# Mutating a nanobody against Exosporium protein C

A phenylalanine stood out at this site on Exosporium protein C from Cohnella xylanilytica, an aromatic ring on a strand among many small glycines, alanines and threonines. The binder was a nanobody of 113 residues, numbered here sequentially along its chain. Nothing was measured: the structures were predicted, and every effect on binding was judged from a model of the interface.

Target sequence, possibly a single domain of the protein: MPVVLNYNATVVTPTVNGTSIPIPLAPGGVGVAAVVVNVPNSNQRFVEIKATVGLQGTSGIGGVLFVLFRDGVEIYRFRQDLLNGFNQYALVTLQAVDGNATVGPHTYTLGAQIQTPSSLVAAAVGPIDISATVIG

Starting nanobody: DVQLQASGGGSVQAGGSLRLSCVASQNDLSKYAVGWYRQVPGSQRERVALIVKQYIFYAGSVEGRFTISRDNAKNSIYLQMNNLKPEDSAVYYCRAERGREYWGQGTQVTVSS

Predicted structure:
């Protein structure tokens, strides 16, 4: 029977419009959220990462690329399009499964950029949180 | 083994500025996630600033006041600390990570009111 071995979470803001983090065009990027979790020694283990990012597009259309890293190494990519061009809110929820984390502490970081070419102007406005659950 | 040397700490009055430097002697830091952490006695190290590829992260308590940068030609990372507050007093450590983590020795920052 798998059990929760450890957990940690970061809440940047729990509410819509609780922040405003502009998302730059590629090749630029911005960090949205990060969490550290310690992975205990276990015979079988994986880390489930969940995040919530509220977006707002204020003009244009395009795609927001989210990249999840473990300790600086990319493990997942996600895409959210904003296609209405005018004050569109989108609530992004994502999940990743990482079976390759070694024993010890690990930092999971979530970055965002707008893919080019694009006319999109957008920000992460909240809610924003990220959690890591070690299961084994 | 990456060897990291941190420097630039010191004593300053509140409202002042300091610039920390961290130099790697061997490995090319451009391939690493690099950052600054700080620790007050009795607490765990906390992340202050982090560069992962093109993505830069700051702790909320330093946003707008601190700037992390990287100079690949000098194999160095920097932390520009402006508008310093007494609560910024800590030992500051640089870190590099790519699968494995490496830490500098730390440099003391003391901010007096």
């Amino acid at each position: 029977m798998p059990v929760v071995l450890n957990y940690n979470a970061t809440v940047v803001t729990p509410t819509v419009n609780g922040t405003s983090i502009p998302i730059p065009l590629a090749p630029g990027g911005v960090g949205v959220a990060a969490v550290v979790v310690n992975v205990p020694n276990s015979n079988q283990r994986f880390v489930e990462i969940k995040a919530t990012v509220g977006l707002q597009g204020t003009s244009g259309i395009g795609g927001v690329l989210f990249v999840l890293f473990r300790d600086g190494v990319e493990i997942y990519r996600f895409r959210q399009d904003l296609l209405n061009g005018f004050n569109q809110y989108a609530l992004v929820t994502l999940q990743a499964v990482d079976g390759n984390a070694t024993v010890g502490p690990h930092t999971y970081t979530l970055g965002a950029q707008i893919q080019t070419p694009s006319s999109l102007v957008a920000a992460a406005v909240g809610p924003i949180d990220i959690s890591a659950t070690v299961i084994g | 083994d990456v060897q990291l040397q941190a420097s630039g700490g010191g004593s300053v009055q509140a409202g002042g500025s300091l610039r920390l430097s961290c130099v790697a002697s061997q490995n090319d830091l451009s391939k690493y996630a690099v950052g600054w952490y700080r620790q007050v006695p009795g607490s765990q190290r906390e992340r202050v600033a982090l560069i992962v590829k093109q993505y830069i992260f700051y702790a909320g308590s330093v946003e707008g006041r601190f700037t992390i940068s990287r100079d690949n030609a000098k194999n160095s990372i920097y932390l520009q600390m402006n508008n310093l507050k007494p609560e910024d007093s800590a030992v500051y450590y640089c870190r590099a990570e790519r699968g494995r983590e490496y830490w500098g020795q730390g440099t003391q920052v003391t901010v007096s009111s």

Initially, the binder's CDR2 lay against target Phe69 and the strands bearing Gly31 and Thr109, while CDR3 reached a loop at target Asp71. Each trial made one mutation in the parent sequence, the best design up to that point.

## Trial 1: L50F

Binder Leu50, in CDR2, only grazed target Thr109 and was changed to phenylalanine. Predicted affinity decreased, so leucine stayed. The variant could not be placed on the target with confidence, perhaps because a rigid ring was hard to accommodate there.

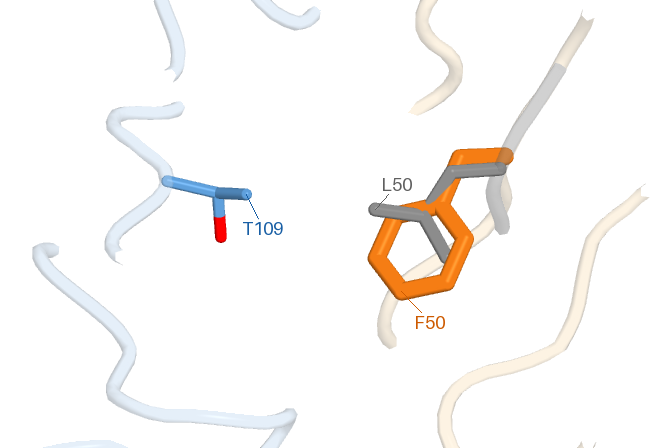
L50F beside target Thr109, with the old side chain in gray, the new one in orange and target residues in blue. Each close-up shows one of several predicted models, with close polar atoms joined by dashes; the text counts only contacts that most of the models share.

## Trial 2: E97D

Binder Glu97, in CDR3, rested against target Asp71, putting like charges close together. Shortening it to aspartate made the modelled interaction stronger, and E97D entered the parent sequence. Asp97 had the same contact and the same charge mismatch, so the contacts did not explain the gain.

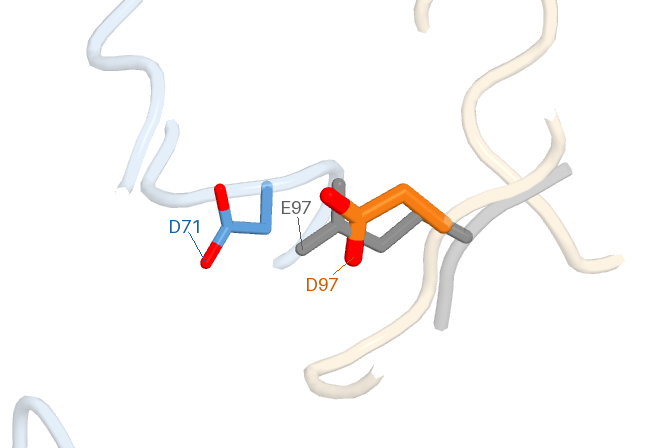
E97D next to target Asp71.

## Trial 3: Y55W

Binder Tyr55, in CDR2, nestled among target Gly29, Val30, Val67, Phe69, Gly111 and Ala112. Replacing it with tryptophan was predicted to diminish binding greatly, and the mutation was dropped. No reliable pose emerged. Tryptophan is also aromatic, but its larger double ring may not have matched this surface.

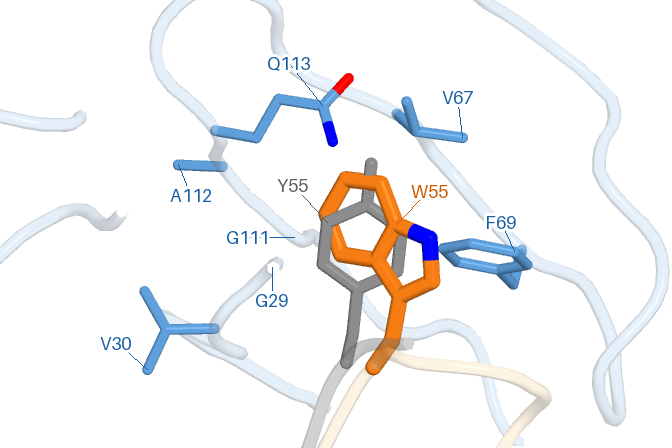
Y55W with target Gly29, Val30, Val67, Phe69, Gly111, Ala112 and Gln113.

## Trial 4: Y55K

Lysine was put in place of the same tyrosine, on that largely nonpolar target patch. The modelled interface deteriorated sharply, and Tyr55 remained. The variant's position was uncertain. A flexible, charged chain would probably be a poor substitute for a flat ring against valines and a phenylalanine.

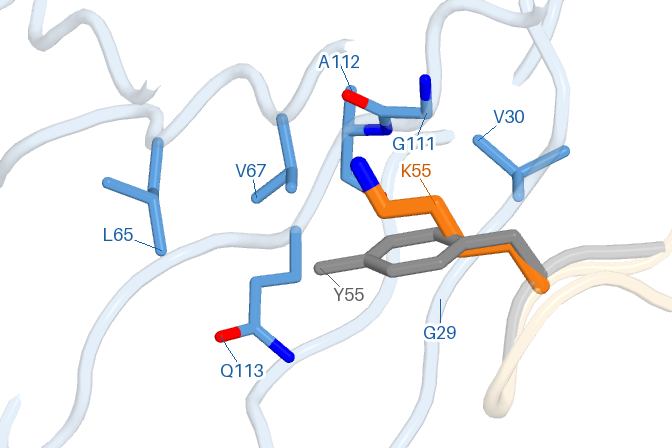
Y55K laid onto the earlier design's pose, near target Val30, Leu65, Val67, Gly111 and Ala112.

## Trial 5: Y55N

Binder Tyr55, whose contacts ran from target Gly29 to Ala112, was exchanged for asparagine. Predicted affinity decreased steeply, leaving the parent sequence unchanged. Again the model found no convincing placement. A short polar amide likely covered too little of the patch.

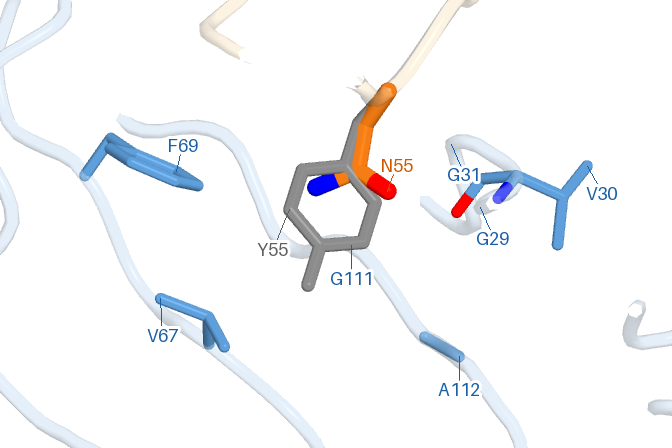
Y55N superimposed on the earlier design's pose, near target Val30, Val67, Phe69 and Gly111.

## Trial 6: L50W

Tryptophan replaced binder Leu50, which had only brushed target Thr109. This was expected to hurt binding badly and was not kept. As with phenylalanine, no trustworthy pose was found. A light contact evidently need not mean spare room for a ring.

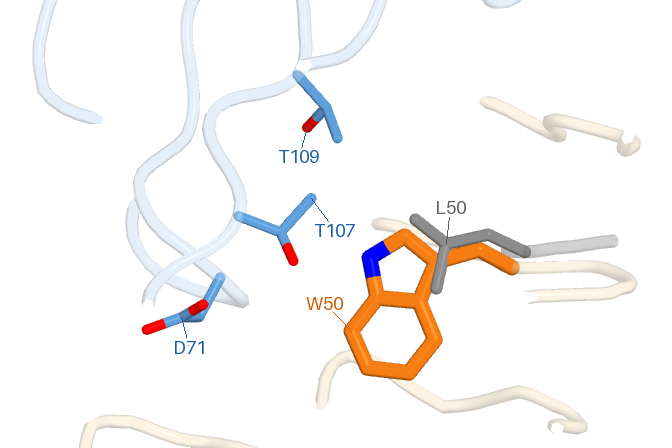
L50W with target Asp71, Thr107 and Thr109.

## Trial 7: D97Y

Binder Asp97, lying against the like-charged target Asp71, became tyrosine. The modelled interaction got much weaker, so aspartate was retained. The variant had no dependable pose. Removing a repulsive charge can look attractive, but the ring's bulk may have cost more than neutrality could repay.

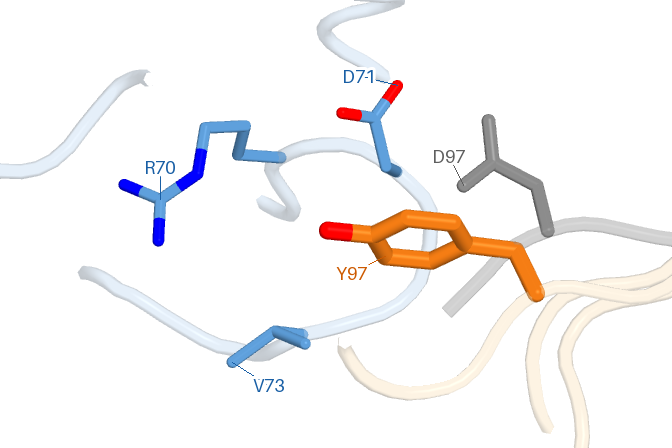
D97Y with target Arg70, Asp71 and Val73.

## Trial 8: F57I

Binder Phe57, in CDR2, spread across target Gly31, Ala33, Thr109 and Leu110. A change to isoleucine was predicted to boost binding, and F57I was carried forward.

Ile57 kept Gly31 and Ala33 but gave up Thr109 and Leu110. Elsewhere, the binder's own Ala33, in CDR1, met target Asp71, while binder Val52 left target Gly72. The smaller hydrophobic side chain may have let the nanobody settle more comfortably on the strands.

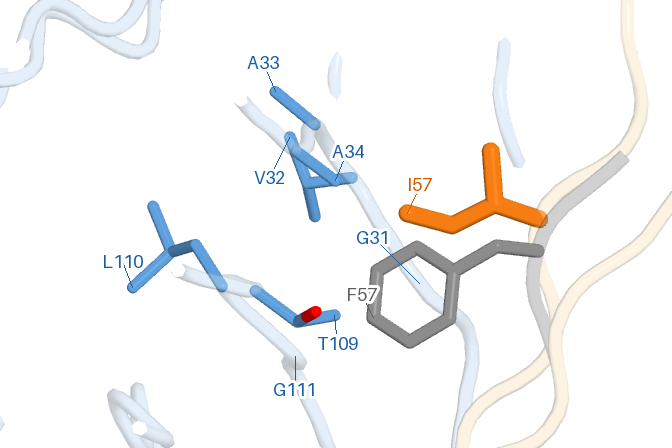
F57I with target Gly31, Ala33, Ala34, Thr109 and Leu110.

## Trial 9: G99N

Binder Gly99, in CDR3, made only glancing contact with target Asp71, Thr102 and His106. With asparagine there, the modelled interface improved, and G99N joined the parent sequence.

Asn99 formed backbone hydrogen bonds with Asp71 and Thr102. Binder Gln54 also gained a hydrogen bond to the backbone of target Pro27, and binder Glu101 came to rest on target Pro105. Asparagine is less flexible than glycine and may have steadied the loop while suiting its polar surroundings.

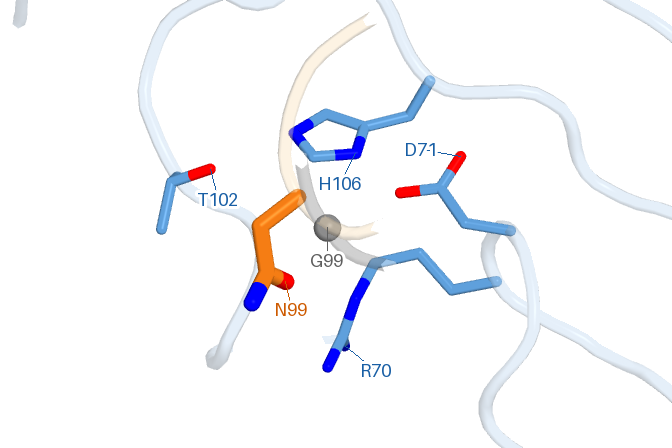
G99N with target Arg70, Asp71, Thr102 and His106.

## Trial 10: I56F

Binder Ile56, in CDR2, shared a main-chain hydrogen bond with target Gly31 and was mutated to phenylalanine. Predicted affinity decreased, and isoleucine was kept. Phe56 preserved that bond, which needs no particular side chain, but binder Gln54 lost its bond to target Pro27. The ring may have nudged the neighbouring part of CDR2.

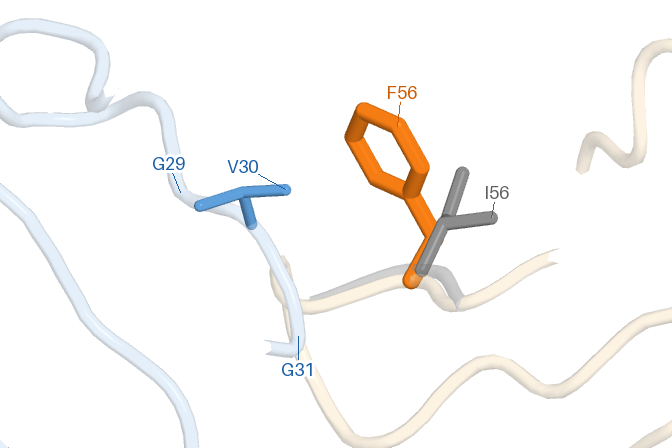
I56F with target Gly29, Val30 and Gly31.

## Trial 11: Q54T

Threonine was substituted for binder Gln54, the CDR2 residue hydrogen-bonded to the backbone of target Pro27. The modelled interaction became far weaker, so glutamine stayed.

Thr54 still made the bond, but binder Ile57 lost a contact it had with target Ala34, and binder Glu101 left target Pro105. Reaching Pro27 with a shorter side chain may have pulled the nanobody out of position.

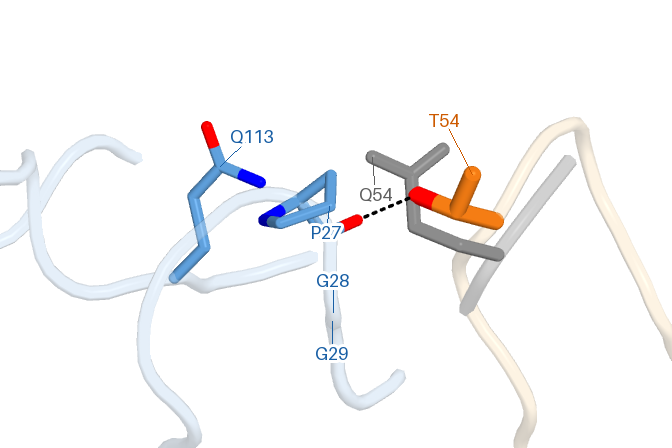
Q54T with target Pro27, Gly28, Gly29 and Gln113.

## Trial 12: Y55G

Binder Tyr55, still seated on the target patch around Val30 and Phe69, was reduced to glycine. This was predicted to diminish binding severely and was discarded. Gly55 held no stable contact, and the nanobody adopted a different pose. Together with the other substitutions here, this suggested that tyrosine's size and shape anchored the binder.

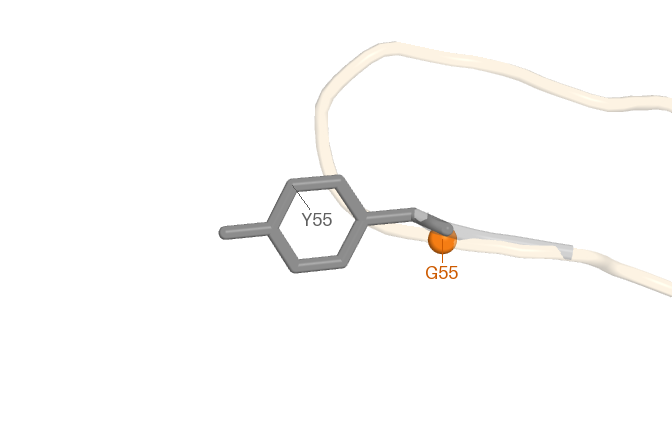
Y55G, with the old binder laid onto the new pose and no target residue near enough to draw.

## Trial 13: D97E

Binder Asp97, still against target Asp71, was returned to glutamate. Predicted affinity increased, and the reversion became part of the parent sequence.

Glu97 remained close to Asp71 but now hydrogen-bonded to both the backbone and side chain of target Thr107. Binder Arg98 also gained contact with target Val73. Aspartate had been preferred in trial 2, so F57I and G99N had perhaps positioned CDR3 where glutamate's extra reach became useful. Which of them mattered was not isolated.

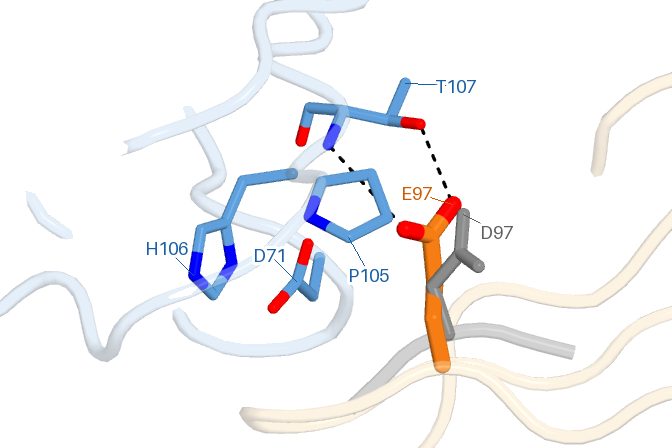
D97E with target Asp71, Pro105, His106 and Thr107.

## Trial 14: L50M

Binder Leu50, now lightly touching target Ala34, Thr107 and Thr109, was changed to methionine. The mutation was expected to hurt binding and was set aside.

Met50 pressed more fully on both threonines, binder Val52 regained target Gly72, and binder Glu97 added packing against target His106 and Thr107. However, the Gln54 bond to target Pro27 and the Ile57 contact with target Ala34 disappeared. Like the rings tried here, the longer chain may have interfered with the seating of CDR2.

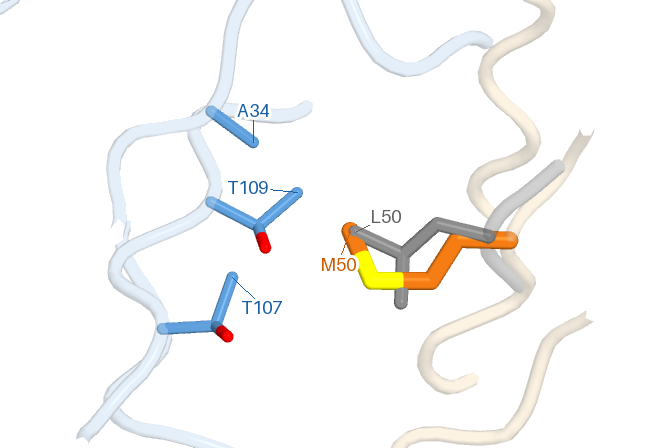
L50M with target Ala34, Thr107 and Thr109.

## Trial 15: N99F

Binder Asn99, with its backbone hydrogen bonds to target Asp71 and Thr102, was replaced by phenylalanine. The modelled interface deteriorated markedly, and asparagine remained. Phe99 kept the bond to Thr102 but lost the one to Asp71. A large nonpolar ring probably fitted poorly between these polar loops.

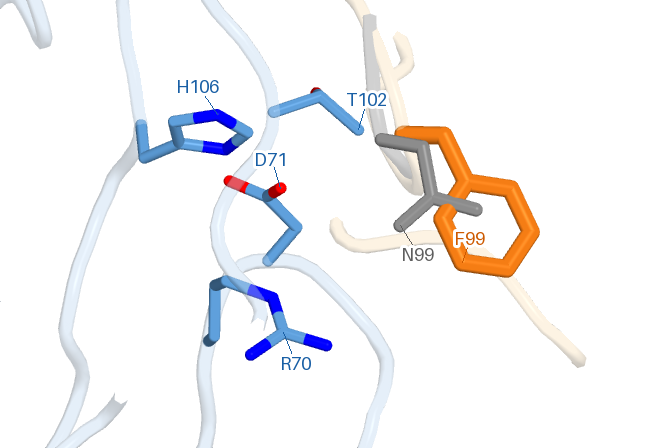
N99F with target Arg70, Asp71, Thr102 and His106.

## The design with F57I and G99N

The best design came from trial 13. Because position 97 had returned to glutamate, it differed from the start only by F57I and G99N. Its predicted binding was far stronger than the starting nanobody's, and its interface was modelled with confidence.

Final sequence: DVQLQASGGGSVQAGGSLRLSCVASQNDLSKYAVGWYRQVPGSQRERVALIVKQYIIYAGSVEGRFTISRDNAKNSIYLQMNNLKPEDSAVYYCRAERNREYWGQGTQVTVSS

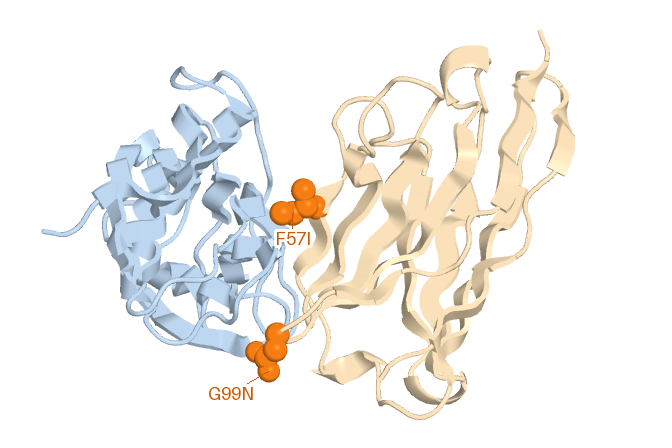
The whole final complex, with the target in pale blue, the binder in pale orange and side chains that differ from the start as orange spheres.

## What this target wants from a binder

In CDR2, the predictions favored Tyr55 on the nonpolar target patch around Val30, Val67 and Phe69, with binder Val52 and Lys53 also meeting Phe69. They favored the long polar Gln54 reaching target Pro27, Ile56 with its main chain paired to target Gly31, and the compact hydrophobic Ile57 over target Gly31, Ala33 and Ala34.

In CDR3, they favored the small polar Asn99 near target Asp71 and Thr102, and an acidic residue at 97 despite the neighbouring negative charge. Glutamate was preferred in the final context, where it reached target Thr107.

The predictions argued against replacing Tyr55, shortening Gln54 to threonine, swapping Leu50 for methionine, or placing aromatic rings at binder positions 50, 56, 57, 97 and 99. Added local packing was not enough when contacts elsewhere were lost.